Mutations in a 63-residue minibinder designed against a YCII-related domain-containing protein from Actinomycetes

Target sequence: MKYMILIHASAASELAIQSEALAEFEAAHGAVIGELSTTGELIDTHELEVPGAKVVRTNGGLSVTDGPFAETTEWVGGHYIIDVASEDRAIEIAARFVEARYAAVEVRALG

Starting binder sequence: SERERRIAELLEVAAVIVKNFGKRMDEFEAKGTASPEDIRQAEHLIRRFVRVMRFVAELRAQL

Computed backbone of the complex, before any changes:
Amino acid sequence: MKYMILIHASAASELAIQSEALAEFEAAHGAVIGELSTTGELIDTHELEVPGAKVVRTNGGLSVTDGPFAETTEWVGGHYIIDVASEDRAIEIAARFVEARYAAVEVRALG
Amino acid sequence: SERERRIAELLEVAAVIVKNFGKRMDEFEAKGTASPEDIRQAEHLIRRFVRVMRFVAELRAQL
């Protein structure tokens, strides 16, 4: 079963992690990548560039605008795509990230 | 203002990232070496710093 794990962030969570949990943050992401690569559960992972995001609409012609950064206090900073035996396994993986403590980690099934 | 407060928060994040990068460089100098993983983690700090400064630039452009 395929899931997307969405890593949420904010200025506050970034500050807290950088100030007091940087080593734990680095270790958790590294361990998940390494272990899930070994088991074959990791499909893909990326850190997202959120500044400079573009929004595209075509109703009435092509429109390309900057993403609405100024109106949000949280953003998605990264993702994992995994193939696991159960939703419980996906939740277990998501719970390993430091961002689950300082912000949130979202688990979504892929169709 | 709210925008000024958000900019100040992001600049504080940037300052801590620079401090962490400096600590990482001091560790490499003391060890006399850096592994490929050490280099990747140092590069990651730099990328996060640039991202934070781009957030600041976007917020300032709205003034």
């Amino acid at each position: 079963m395929k899931y997307m794990i969405l890593i949420h962030a904010s200025a506050a969570s970034e500050l807290a992690i950088q100030s007091e949990a940087l080593a734990e943050f680095e270790a958790a992401h590294g361990a998940v990548i390494g272990e899930l690569s070994t088991t074959g559960e990791l499909i893909d992972t990326h850190e997202l560039e959120v500044p400079g995001a573009k929004v595209v609409r075509t109703n009435g012609g092509l429109s390309v605008t900057d993403g609405p950064f100024a109106e949000t206090t949280e953003w998605v900073g990264g993702h994992y795509i995994i193939d696991v035996a159960s939703e419980d396994r996906a939740i277990e993986i998501a719970a390993r990230f430091v961002e689950a403590r300082y912000a949130a980690v979202e688990v979504r099934a892929l169709g | 203002s709210e925008r000024e407060r958000r900019i100040a928060e992001l600049l504080e994040v940037a300052a801590v990232i620079v401090k962490n990068f400096g600590k990482r460089m001091d560790e490499f100098e003391a060890k006399g070496t850096a592994s490929p993983e050490d280099i990747r983690q140092a590069e990651h700090l730099i990328r996060r710093f640039v991202r934070v400064m781009r957030f600041v630039a976007e917020l300032r452009a709205q003034l």

The site on the target combined a helical stretch from Ala11 to Glu26, a strand and loop carrying acidic Glu47 and Glu49, and a largely nonpolar patch comprising Val50, Pro51, Phe69, Ala70 and Trp75. Binder helix 1 lay mainly along the helical stretch, while helix 2 faced the acidic residues and the nonpolar patch. All structures and outcomes were computed, and binding was never measured. Each design was compared with the parent sequence, the best up to that point, and mutations were carried forward only where stated.

The V16Y variant showed poorer predicted binding. On helix 1, Val16 had rested against target Leu15 and Gln18. Tyrosine retained both and reached target Ser19, but contacts elsewhere were lost, including a hydrogen bond from binder Arg6 to the backbone of target Ala70. The bulky ring may have shifted the binder.

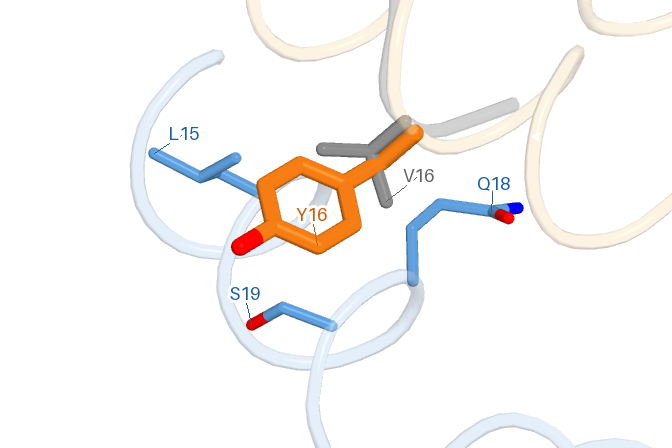
V16Y beside target Leu15, Gln18 and Ser19, with the old side chain in gray, the new in orange and target residues in blue. The close-ups each come from a single predicted structure, whose polar contacts are dashed; only those that persist from model to model count as bonds in the text.

In terms of modelled binding, V52F made the binder superior to the parent sequence. Val52, on helix 2, had made no lasting contact with the target, whereas phenylalanine lay against target Glu14 and Trp75. The larger nonpolar side chain probably filled space that valine could not reach. V52F was retained.

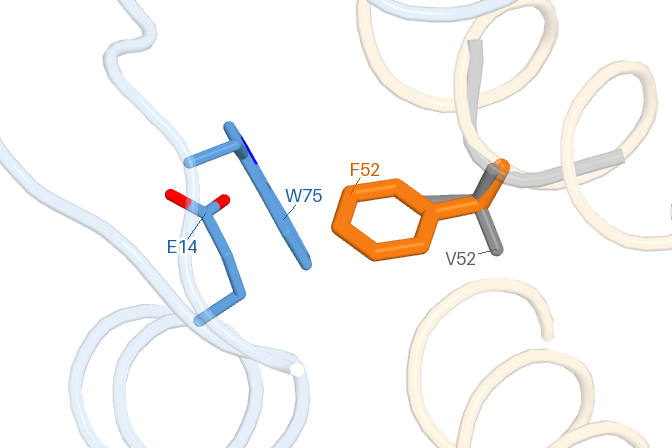
V52F with target Glu14 and Trp75.

Set against the parent sequence, the V13Y variant was predicted to bind far more weakly. Val13, on helix 1, had nestled among target Ala11, Glu14 and Leu15. The variant could not be placed reliably on the target, so its contacts were unknown, but tyrosine was plausibly too large for this space.

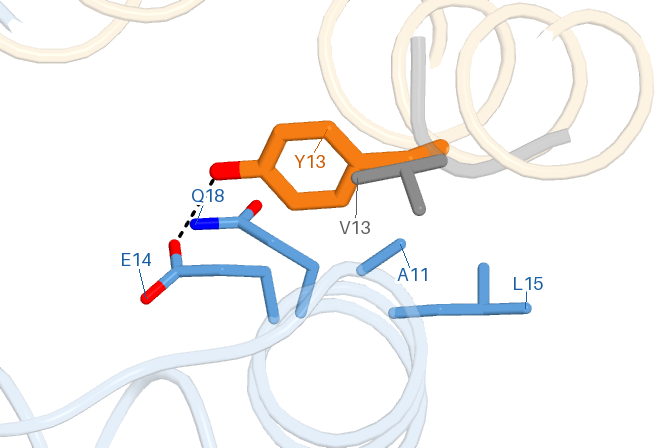
V13Y with target Ala11, Glu14, Leu15 and Gln18.

When R47P was introduced, computed binding went down. Binder Arg47 had only grazed target Glu47, and proline made no persistent contact. Nearby, binder His44 exchanged its hydrogen bond to target Glu47 for one to Glu26. Proline lacks the backbone hydrogen needed within a helix and may have distorted helix 2.

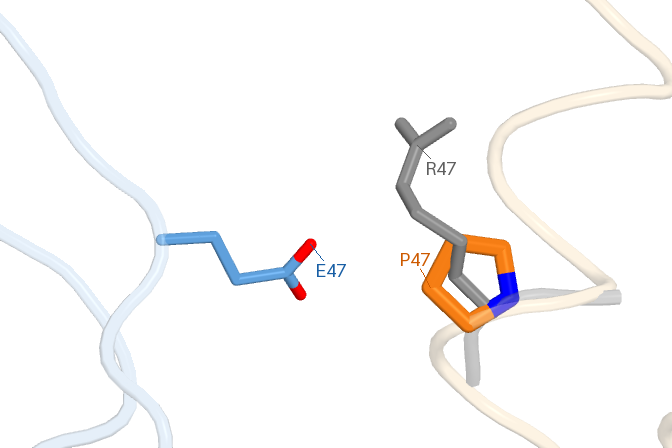
Binder mutation R47P with target Glu47.

Judged against the parent sequence, the R24W variant had a looser predicted hold on the target. Arg24, on helix 1, had formed a salt bridge with target Glu26, while the uncharged tryptophan found no stable partner. Binder Leu45 also lost contact with target Leu22. A new hydrogen bond from binder Gln41 to target Glu26 apparently did not compensate.

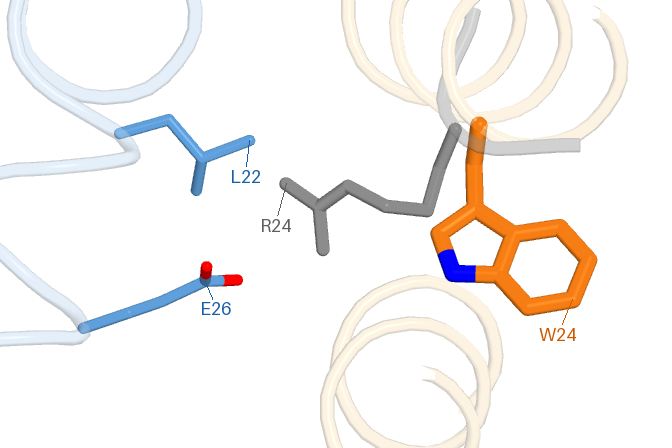
R24W with target Leu22 and Glu26.

The F55Y variant showed poorer binding in the model. On helix 2, Phe55 had contacted target Val50, Pro51 and Trp75. Tyrosine kept Trp75 and reached Phe69 but left the other two, and binder Arg51 traded its contacts with target Leu48 and Pro51 for a salt bridge to Glu49. The added hydroxyl probably suited this nonpolar patch poorly.

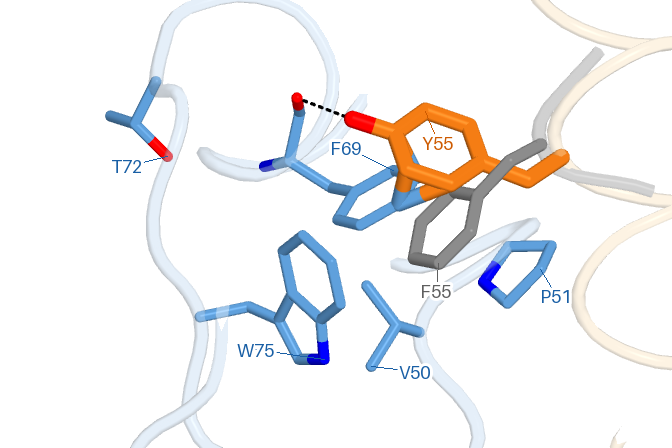
F55Y with target Val50, Pro51, Phe69 and Trp75.

Together, E9L, L10F and R24N on helix 1 made the binder far inferior to the parent sequence in predicted binding. Positions 9 and 10, previously just brushing target Ala11, now pressed against it, and Phe10 also met target Phe69. However, Asn24 gave up the salt bridge to target Glu26, and binder Val13 and Val16 lost target Ala11 and Leu15, respectively. The cost could not be assigned to any one mutation.

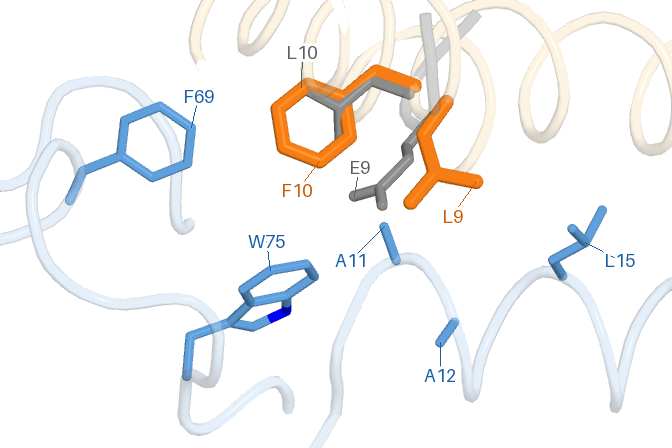
L10F and E9L with target Ala11, Ala12, Leu15, Phe69 and Trp75.

The R54Q variant and the parent sequence were expected to bind about equally. On helix 2, glutamine stayed against target Pro51 but lost arginine's hydrogen bond to that residue's backbone and its salt bridge to target Glu49. These polar contacts seemed to add little, as is common where water competes for them.

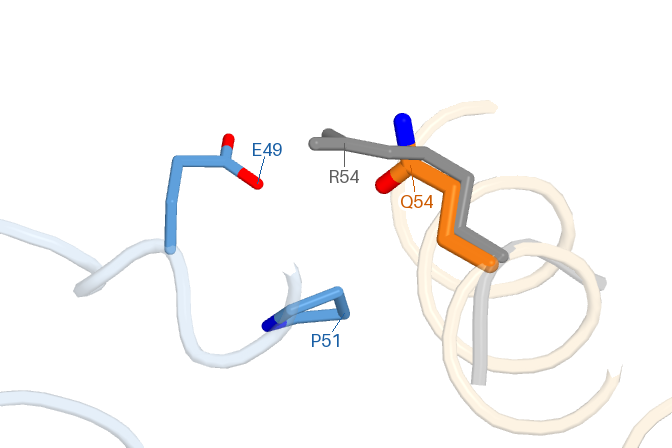
R54Q with target Glu49 and Pro51.

With H44Y, predicted binding stayed roughly where it was. His44, on helix 2, had leaned on target Phe25 and hydrogen-bonded to Glu47, while tyrosine simply lay against Glu47. That contact may have offset what was lost.

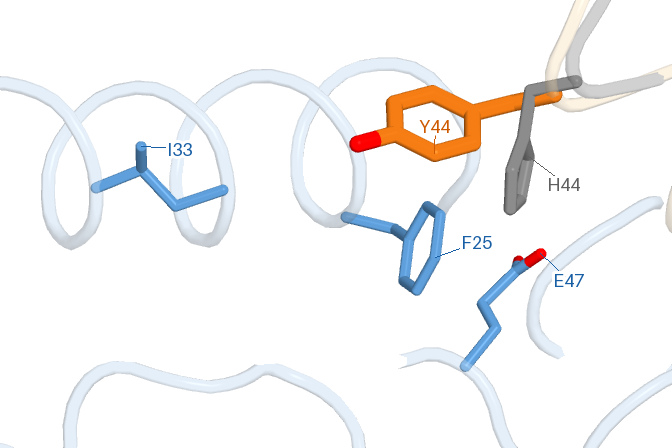
H44Y with target Phe25, Ile33 and Glu47.

Relative to the parent sequence, the modelled hold of the F55M variant was firmer. Methionine preserved phenylalanine's contacts with target Val50, Pro51 and Trp75 and added Phe69, while binder Arg51 moved from target Pro51 to Val50. A flexible, unbranched nonpolar side chain probably fitted this patch better than either aromatic ring. F55M was carried forward with V52F.

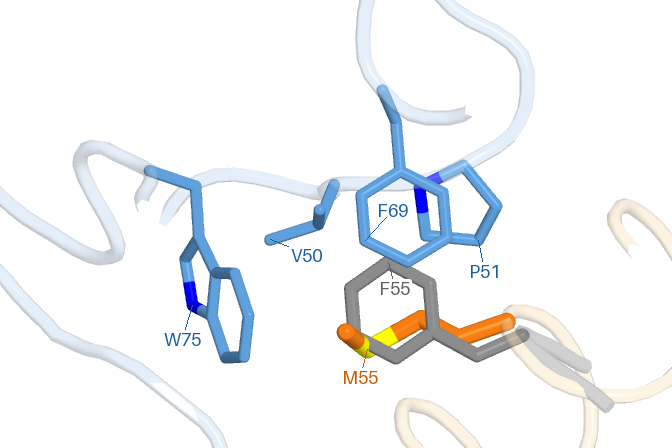
F55M with target Val50, Pro51, Phe69 and Trp75.

The T33S variant showed essentially unchanged computed binding. Position 33 lay in the loop between the binder's helices, where neither threonine nor serine engaged the target consistently, so the lost methyl group presumably mattered little.

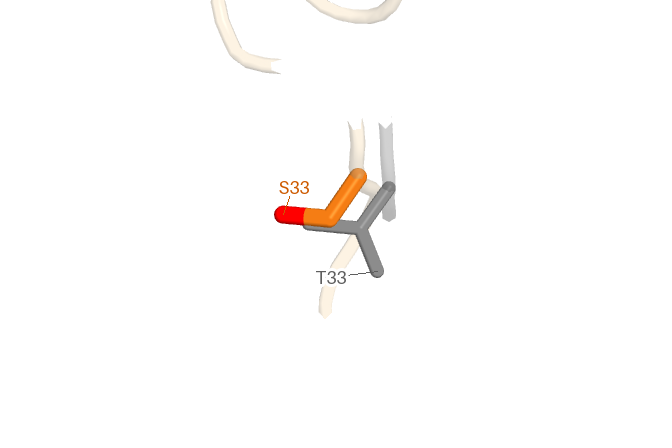
T33S, with no target residue near enough to be drawn.

For predicted binding, the combination of V13Q, Q41R and M55I left the binder far inferior to the parent sequence. Val13 had contacted target Ala11, Glu14 and Leu15, Gln41 had touched target Glu26, and Met55 had covered the nonpolar patch. No dependable bound arrangement emerged, leaving the cause unresolved, although crowding at position 13 would be consistent with V13Y.

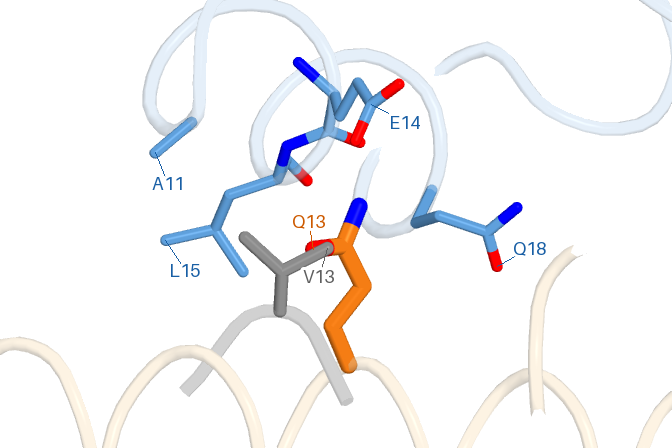
V13Q with target Ala11, Glu14, Leu15 and Gln18.

Compared with the parent sequence, the design carrying L10V, V13Y and R48Y was predicted to bind much more weakly. Its position on the target was also uncertain. Binder Leu10 had made only glancing contacts, but Arg48 on helix 2 had formed salt bridges with target Glu14 and Glu47, which neutral tyrosine cannot replace. Because V13Y had been very damaging alone, the effects of the other two remained unknown.

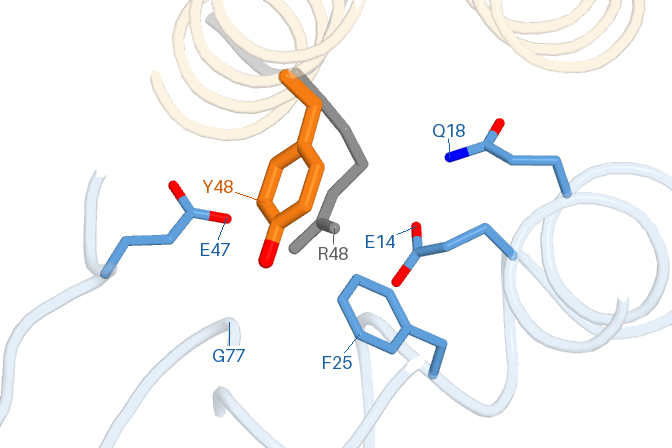
R48Y, laid onto the earlier design's pose, with target Glu14, Gln18, Phe25 and Glu47.

When F52Y was made, modelled binding fell. Tyrosine kept phenylalanine's contacts with target Glu14 and Trp75 and added a hydrogen bond to Glu14, so the contacts did not explain the decline. Removing water from the hydroxyl may have cost more than the bond returned.

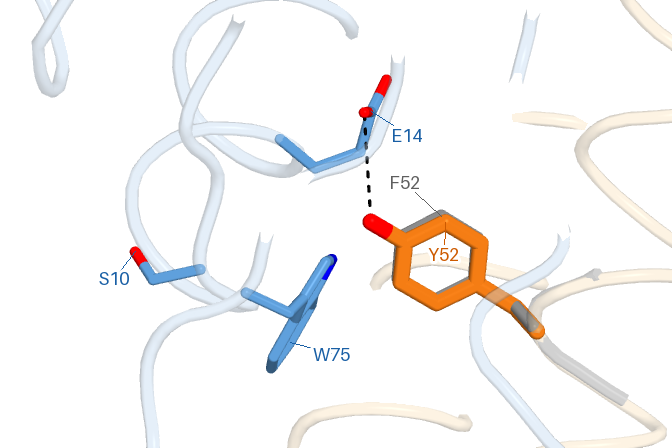
F52Y with target Ser10, Glu14 and Trp75.

The L59Y variant was predicted to hold the target more loosely than the parent sequence did. Leu59, late in helix 2, had sat against target Phe69 and Ala70, whereas tyrosine only skimmed Thr72. Binder Arg6 lost its hydrogen bonds to the backbone of all three, suggesting that the ring unsettled this end of the interface.

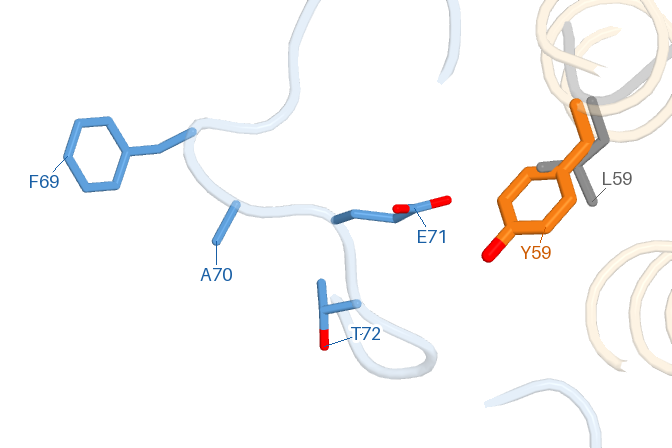
L59Y with target Phe69, Ala70, Glu71 and Thr72.

The variant combining R6Q, V16Q and V18A on helix 1 showed better predicted binding. Of Arg6's hydrogen bonds to the target backbone at Phe69, Ala70 and Thr72, Gln6 kept only that to Ala70. Gln16 retained valine's contacts with target Leu15 and Gln18 and added Ser19, as tyrosine had, though its flexible chain was perhaps easier to accommodate. Binder position 18 had no regular target partner before or after. Elsewhere, binder Arg51 exchanged backbone hydrogen bonds for a salt bridge to target Glu49, and binder Glu58 reached target Phe69. No mutation could be credited individually, and all three were retained.

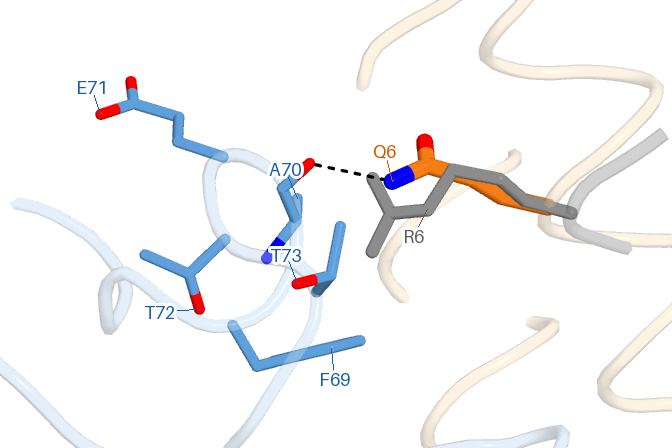
R6Q with target Phe69, Ala70, Thr72 and Thr73.

In computed binding, E12A left the binder on par with the parent sequence. Glu12, on helix 1, had rested on target Leu15, which alanine scarcely reached, so this contact appeared dispensable.

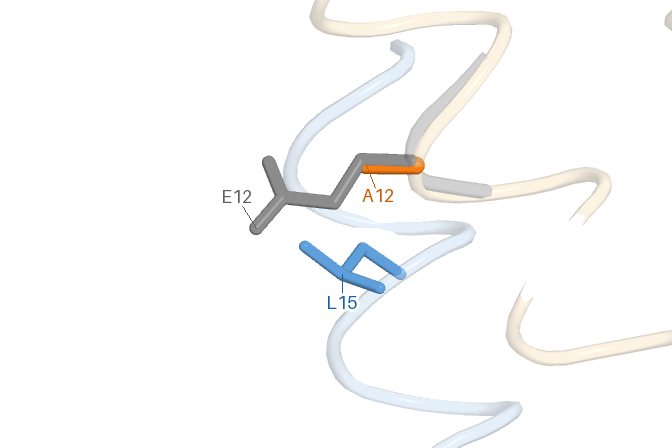
E12A with target Leu15.

Against the parent sequence, the design with E12R, N20H and F52Y was expected to bind far more weakly. Arg12 preserved the contact with target Leu15. His20, on helix 1, stayed against target Leu22 but lost asparagine's hydrogen bonds to the side chain and backbone of target Gln18. Tyr52 hydrogen-bonded to target Glu14 but left Trp75, and binder Val13 and Gln16 each shed contacts. F52Y had been unfavorable alone and probably contributed, while the effect of N20H was not isolated.

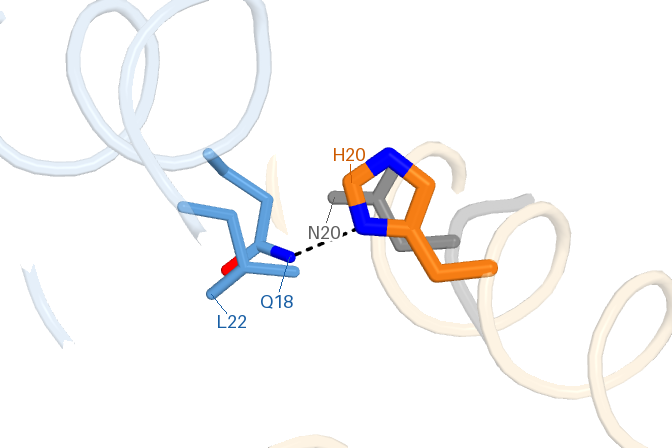
N20H with target Gln18 and Leu22.

The best design overall carried R6Q, V16Q, V18A, V52F and F55M. It was predicted to bind far better than the starting binder, with a confidently modelled interface.

Final binder sequence: SERERQIAELLEVAAQIAKNFGKRMDEFEAKGTASPEDIRQAEHLIRRFVRFMRMVAELRAQL

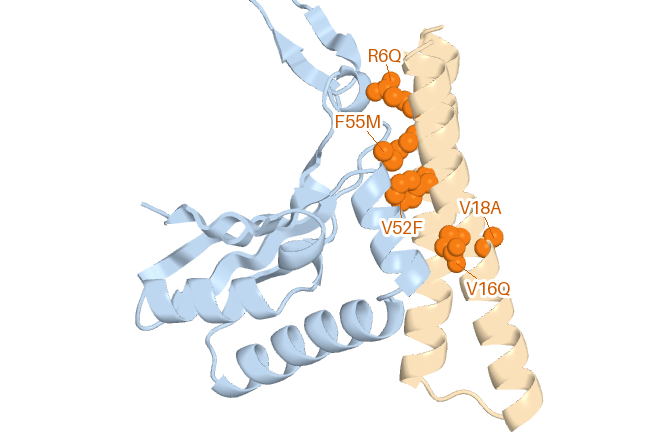
The final complex, with the target in pale blue, the binder in pale orange and side chains that differ from the start as orange spheres.

For this target, the predictions favored well-fitted nonpolar side chains on helix 2: phenylalanine at 52 against target Glu14 and Trp75, methionine at 55 across the nonpolar patch, and leucine at 59 against target Phe69 and Ala70. On helix 1, they favored compact valine at 13, arginine at 24 opposite target Glu26 and, as a set, glutamines at 6 and 16 with alanine at 18. Binder Asn20 hydrogen-bonded to target Gln18, and binder Arg48 and Arg51 paired with target glutamates, although none was tested alone. Binder positions 12, 33, 44 and 54 tolerated the single substitutions tried. The predictions disfavored proline within helix 2, loss of the positive charge at 24, and tyrosine at 13, 16, 52, 55 or 59, even where it added a contact or hydrogen bond.